The target is a YgjP-like metallopeptidase domain-containing protein from Eubacteriales, possibly a single domain of it.

Target sequence: MLRARAKRELPARVAAYAAAMGVTPAGVRITSARTRFGSCNARNSLCFSCYLMANAQPAIDYVIVHELAHIRHKNHSAAFWAEVAKVFPDYRTRRAMLFMPALEKETM

Starting nanobody, numbered sequentially along the chain: EVQLQASGGGLVQAGGSLRLSCAASRSLSDFVWMGWYRQAPGKQRELVASIWISNATSYPDSVKGRFAISRDNAENTVYLQMNSLKPEDTAVYYCNTIGYDGRQFWGQGTQVTVSS

A model of the two together, with the target as the first chain:
Amino acid sequence: MLRARAKRELPARVAAYAAAMGVTPAGVRITSARTRFGSCNARNSLCFSCYLMANAQPAIDYVIVHELAHIRHKNHSAAFWAEVAKVFPDYRTRRAMLFMPALEKETM
Amino acid sequence: EVQLQASGGGLVQAGGSLRLSCAASRSLSDFVWMGWYRQAPGKQRELVASIWISNATSYPDSVKGRFAISRDNAENTVYLQMNSLKPEDTAVYYCNTIGYDGRQFWGQGTQVTVSS
């Protein structure tokens, strides 16, 4: 459910924010990571955890913008946060909404 | 399909003001971003104002302090208030939107002519 939704919805949404931010990610991949919601590597390839999709849309969009801002700044400097704030001045509120859903346990 | 109708252009003397309107055929909440571009003859298209779904706005230095972008969600319309107009602001102005599916939509241009 979450993985299929992420694959269906995130690539287009990332493309929309990327176009508006004036950046070009090298690619978008969906993972099942539980340690973080997203990443951007040195080659500007983005990954997003499918568990991101359990969150409210404002928080999802914040994570998208966060990872896209890493195309310009591979750190969490003031310049990085300035890039995020250009899109979402309220990014702290959006970040506070994030949660990692509990694991669904298959009992044997 | 999205249709954008830009209007409000015209002839104005230097120092004057105009307000451009861009009426969308659907809710502005369907767009992550809207912007106004301008293109003068022989020049490249230039972004002069943008507004995000969050209401965050941005302007290049050439118009900052003189131009203001805003939107009216009830009327599905984005505005560009242009003050202290200069002859170099003469151009065709276009509105542009980006939907959450990554598709871009463009309005037809509206001519702004600023005489000295």

Nothing here is measured in a lab: every structure and every outcome is a computed prediction.

The first variant is p.Ile98Phe/p.Tyr100Arg/p.Asp101Gly, in the binder's CDR3. Ile98 rests on the target's helical Ala16, Ala19 and Ala20, Tyr100 lies against its Arg13 and Tyr17, and Asp101 grazes its Ala12. The trio is predicted to destabilize the complex, and no reliable pose emerges. A positive charge near target Arg13 could contribute, but the swaps cannot be separated.

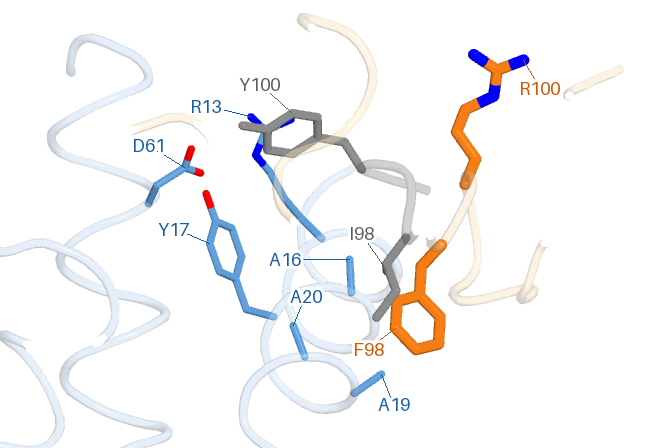
p.Ile98Phe/p.Tyr100Arg on the earlier pose near target Arg13, Ala16, Tyr17, Ala19 and Ala20, with old side chains gray, new ones orange and target residues blue. These views use one predicted model apiece and draw its polar contacts as dashes; the text goes by what most predictions agree on, which may be fewer bonds.

In CDR2, p.Ser54Arg replaces a serine that hydrogen-bonds to the backbone of target Val87 and touches the neighboring loop residue Phe88. It is predicted to be strongly deleterious. The binder's placement becomes uncertain, perhaps because arginine is too long to make that close approach.

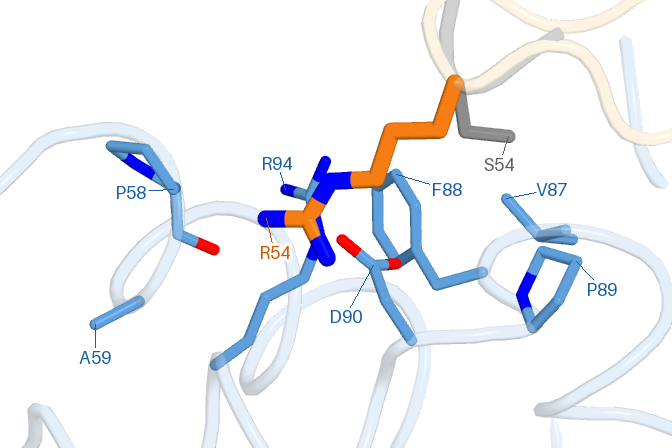
p.Ser54Arg laid onto the earlier pose, beside target Val87, Phe88, Pro89 and Arg94.

Next door, p.Ile53Leu alters a binder residue that only brushes target Tyr17 and Phe88. The swap is computed to be highly unfavorable, leaving no dependable pose. Such faint contacts do not explain the loss, though isoleucine's β-branch may help shape CDR2.

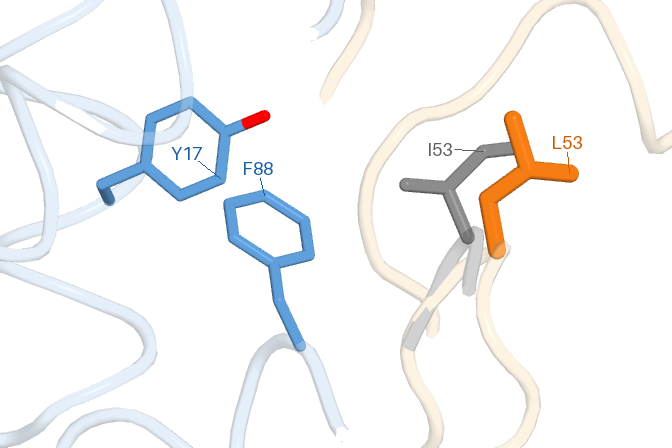
p.Ile53Leu with target Tyr17 and Phe88.

With p.Tyr100Glu, an acid replaces the ring lying against target Arg13 and Tyr17. This is predicted to destabilize the complex. The variant cannot be placed with confidence, which suggests that aromatic packing is worth more here than a possible charge pair with Arg13.

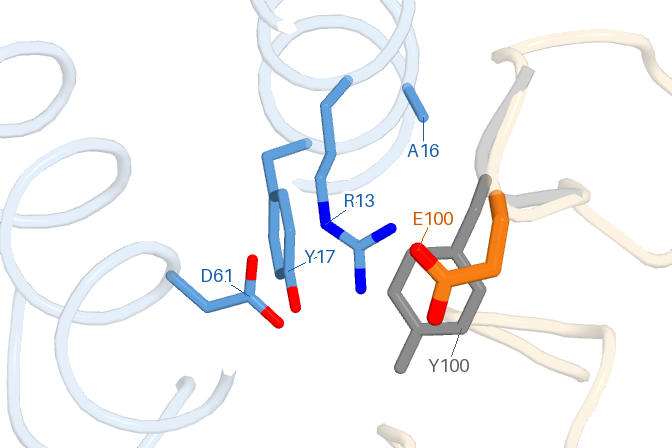
p.Tyr100Glu laid onto the earlier pose, near target Arg13, Ala16 and Tyr17.

The swap p.Ser54Gly removes the side chain from the residue touching target Val87 and Phe88. It is predicted to be strongly deleterious, and the pose is unresolved. Since arginine fares similarly, smallness alone seems insufficient: the site probably needs serine's compact hydroxyl, and glycine may also loosen the loop.

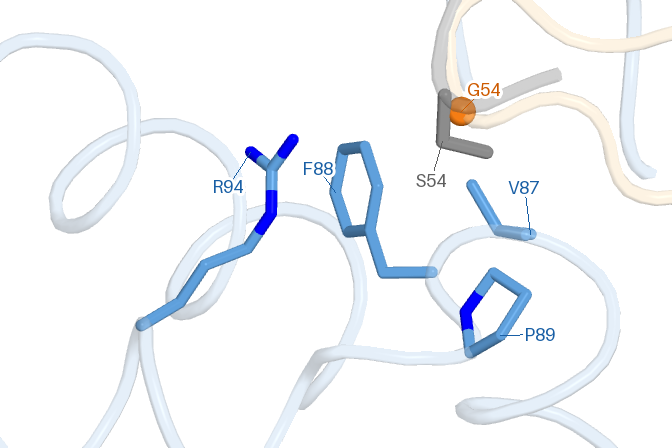
p.Ser54Gly with target Val87, Phe88, Pro89 and Arg94.

In p.Ile98Lys, lysine replaces the side chain covering target Ala16, Ala19 and Ala20. The result is computed to be very unfavorable, with no trustworthy pose. These alanines offer methyl groups and nothing to balance a charge, so a hydrophobic partner likely suits them better.

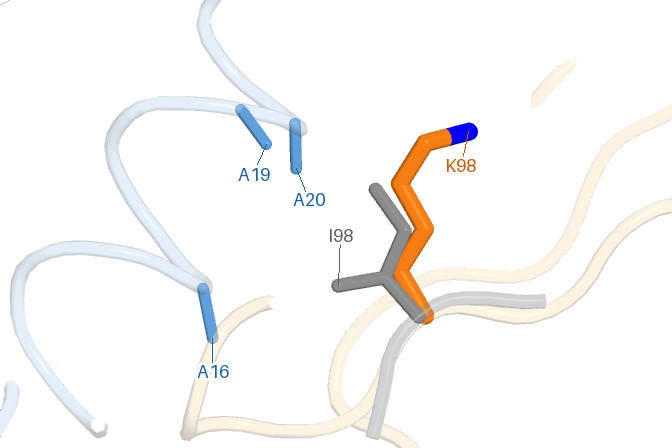
p.Ile98Lys laid onto the earlier pose, over target Ala16, Ala19 and Ala20.

The variant p.Trp52Phe/p.Tyr100Phe/p.Asp101Ser spans CDR2 and CDR3. Trp52 contacts target Tyr17, Ala20, Met21 and Val87, Tyr100 meets Arg13 and Tyr17, and Asp101 skims Ala12. Together the swaps are predicted to stabilize the complex greatly, and this becomes the parent. Phe52 keeps only target Ala20 and Val87, while Phe100 and Ser101 retain their predecessors' contacts. A smaller ring may seat better, or shedding a hydroxyl and a charge may ease burial, but no single swap can take the credit.

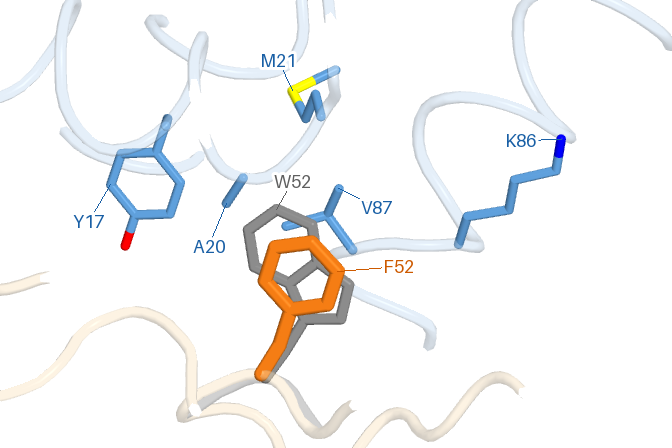
p.Trp52Phe with target Tyr17, Ala20, Met21, Lys86 and Val87.

Next comes p.Val32Leu/p.Phe52Pro/p.Ala56Thr. Val32, in CDR1, sits on target Ala16 and Tyr17, Phe52 on Ala20 and Val87, and Ala56 on Pro89. The combination is predicted to be severely deleterious and yields no credible pose. Proline is a plausible culprit, since it removes a ring and constrains the CDR2 backbone, but either other swap could contribute.

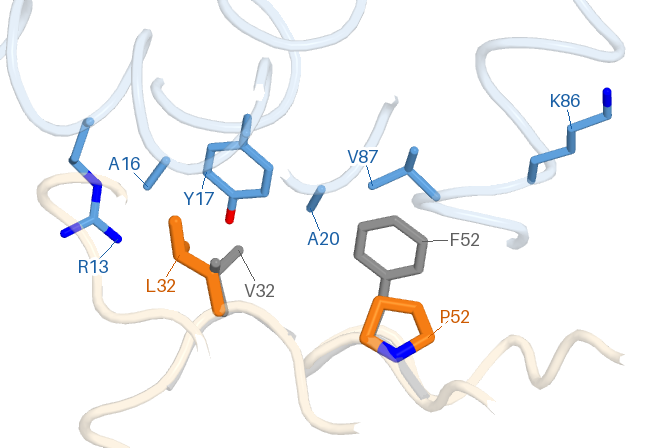
p.Val32Leu/p.Phe52Pro laid onto the earlier pose, near target Ala16, Tyr17, Ala20 and Val87.

The swap p.Ser58Asn changes a CDR2 residue with no consistent target contact. It is computed to be favorable and joins the parent. Asn58 hydrogen-bonds to the backbone of target Lys86, so the longer amide apparently reaches a partner that serine cannot.

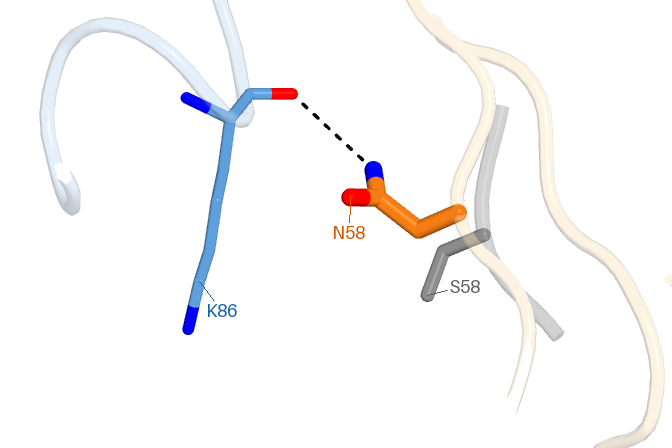
p.Ser58Asn with target Lys86.

At the same position, p.Asn58Arg replaces the amide bonded to the target's Lys86 backbone. It is predicted to destabilize the complex. Arg58 leans on Lys86, but the hydrogen bond is gone and two positive charges sit close together, both likely costs.

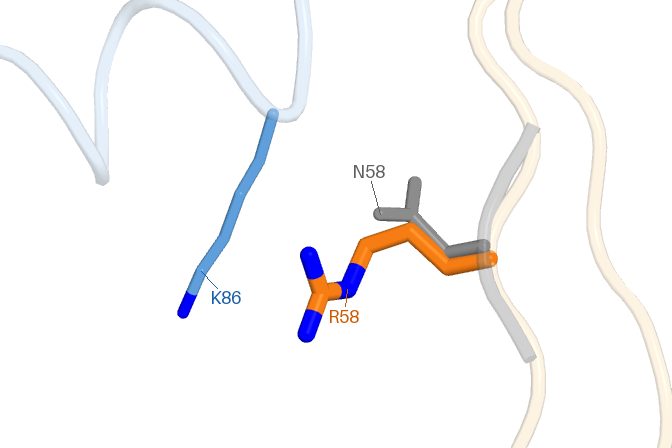
p.Asn58Arg with target Lys86.

In CDR3, p.Ser101Val changes a residue that lightly touches target Ala12 and Ala16. The swap is predicted to be deleterious. Val101 nonetheless packs against Ala12 and forms a backbone-to-backbone hydrogen bond with it, so the contacts do not account for the outcome.

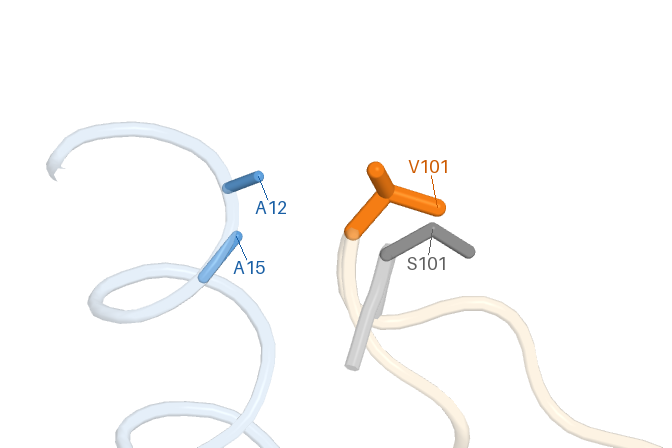
p.Ser101Val with target Ala12 and Ala15.

The pair p.Val32Phe/p.Asn58Glu replaces the valine on target Ala16 and Tyr17 and the asparagine bonded to target Lys86. It is computed to be strongly unfavorable. The binder shifts, with Phe32 meeting target Tyr17, Ala20 and Val87, and Glu58 forming a salt bridge with Lys86. Binder Ser54 trades Val87 and Phe88 for the Lys86 backbone and Pro89, while binder Ala56 moves from Pro89 to Lys86. The bulky ring may force the move, or the acid may draw CDR2 over; either way, the salt bridge does not appear to compensate.

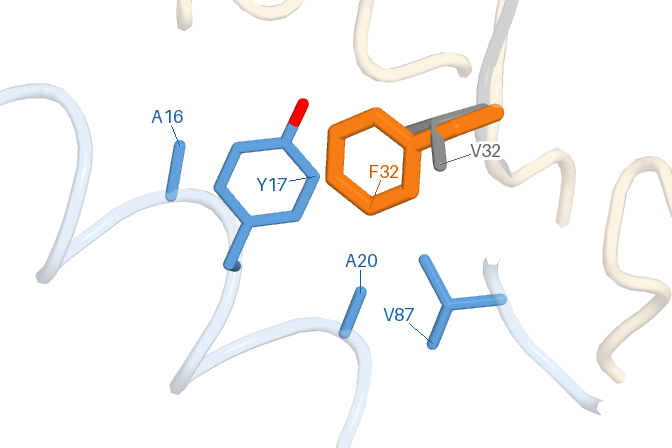
p.Val32Phe with target Ala16, Tyr17, Ala20 and Val87, the old binder laid onto the new pose.

In p.Asn58Thr/p.Gly102Val, the outgoing residues are the asparagine bonded to target Lys86 and a CDR3 glycine that skims target Ala12, Ala15 and Ala16. The pair is predicted to destabilize the complex. Neither new residue holds a lasting target contact. Threonine may be too short for the hydrogen bond and valine too bulky to settle on the helix, though their shares are unknown.

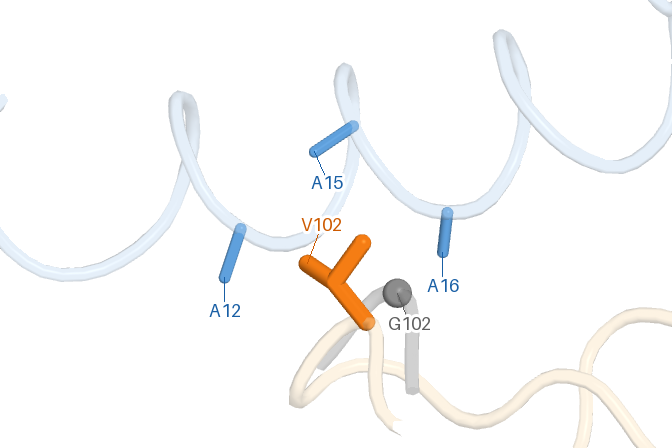
p.Gly102Val with target Ala12, Ala15 and Ala16.

The variant p.Gly99Ala/p.Gly102Ala adds a methyl to each of two CDR3 glycines. Gly99 grazes target Ala16, and Gly102 grazes Ala12, Ala15 and Ala16. This is predicted to be beneficial, and both swaps are carried forward. Ala102 now packs against target Ala15 and Ala16, while Ala99 still only brushes Ala16. The gain may come from that snugger fit, from a stiffer loop, or from both.

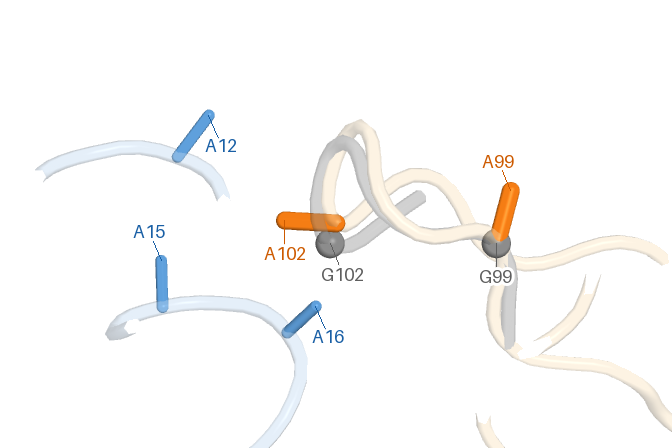
p.Gly99Ala/p.Gly102Ala with target Ala12, Ala15 and Ala16.

Back in CDR2, p.Ala56Pro replaces an alanine that now rests on target Val87 and Pro89. The swap is predicted to be neutral, so the parent stays. Pro56 keeps both contacts and adds target Lys86, but binder Asn58 loses its hydrogen bond to that residue, and the two effects may cancel.

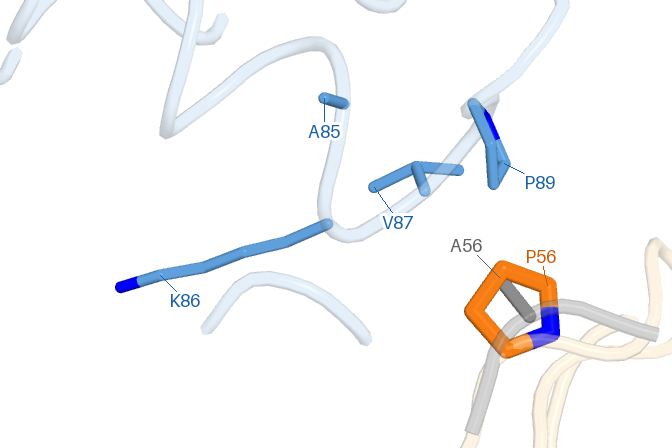
p.Ala56Pro with target Ala85, Lys86, Val87 and Pro89.

The swap p.Ile98Thr puts a smaller, polar branched residue in place of the one covering target Ala16, Ala19 and Ala20. It is computed to be unfavorable. Thr98 makes only glancing contact with Ala16 and Ala19 and loses Ala20, suggesting that this patch needs isoleucine's nonpolar reach.

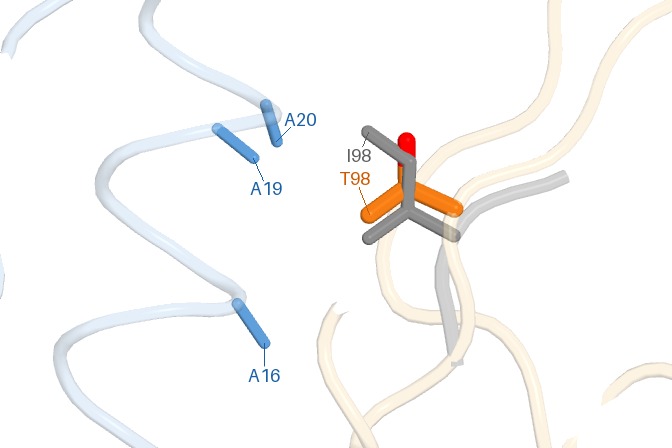
p.Ile98Thr with target Ala16, Ala19 and Ala20.

The best design overall is p.Trp52Phe/p.Ser58Asn/p.Gly99Ala/p.Tyr100Phe/p.Asp101Ser/p.Gly102Ala. It is predicted to form a much more stable complex than the starting nanobody, with a confidently modelled interface.

Final sequence: EVQLQASGGGLVQAGGSLRLSCAASRSLSDFVWMGWYRQAPGKQRELVASIFISNATNYPDSVKGRFAISRDNAENTVYLQMNSLKPEDTAVYYCNTIAFSARQFWGQGTQVTVSS

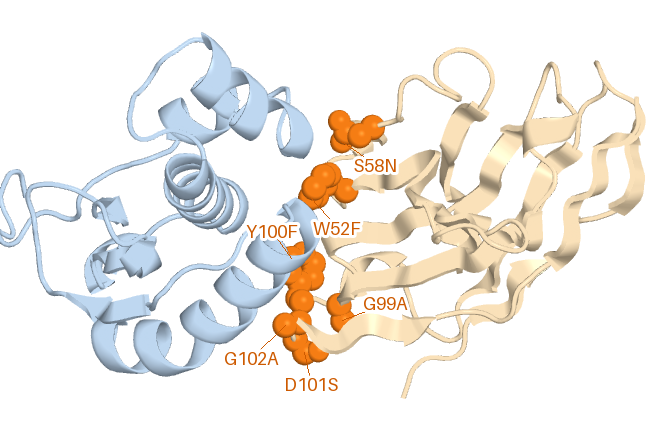
The whole final complex, with the target pale blue, the binder pale orange and side chains that differ from the start as orange spheres.

The predictions favor a binder that covers the target's alanine-rich helix with closely fitted nonpolar side chains. Binder Ile98 spans target Ala16, Ala19 and Ala20, Phe100 lays a ring against Arg13 and Tyr17, and Val32 and Trp33 cover Ala16, Tyr17 and Ala20 between them. Binder Phe52 links target Ala20 to Lys86 and Val87. Around these, small residues are favored: alanines at binder positions 99 and 102 and serine at 101, although these, like both phenylalanines, arrive only in combinations.

Along target Lys86 to Pro89, the predictions favor short, neutral polar groups that bond to the backbone, with binder Ser54 reaching Val87 and Asn58 reaching Lys86. Alanine or proline serves at binder position 56, and Ile53 is best kept despite its slight contact.

On the binder, they argue against lysine or threonine at 98, glutamate at 100, arginine or glycine at 54, leucine at 53, arginine at 58 and valine at 101. Larger residues at 32, proline at 52 and valine at 102 are suspect, but appear only alongside other swaps. Extra contacts, even a salt bridge, do not by themselves improve the predicted complex.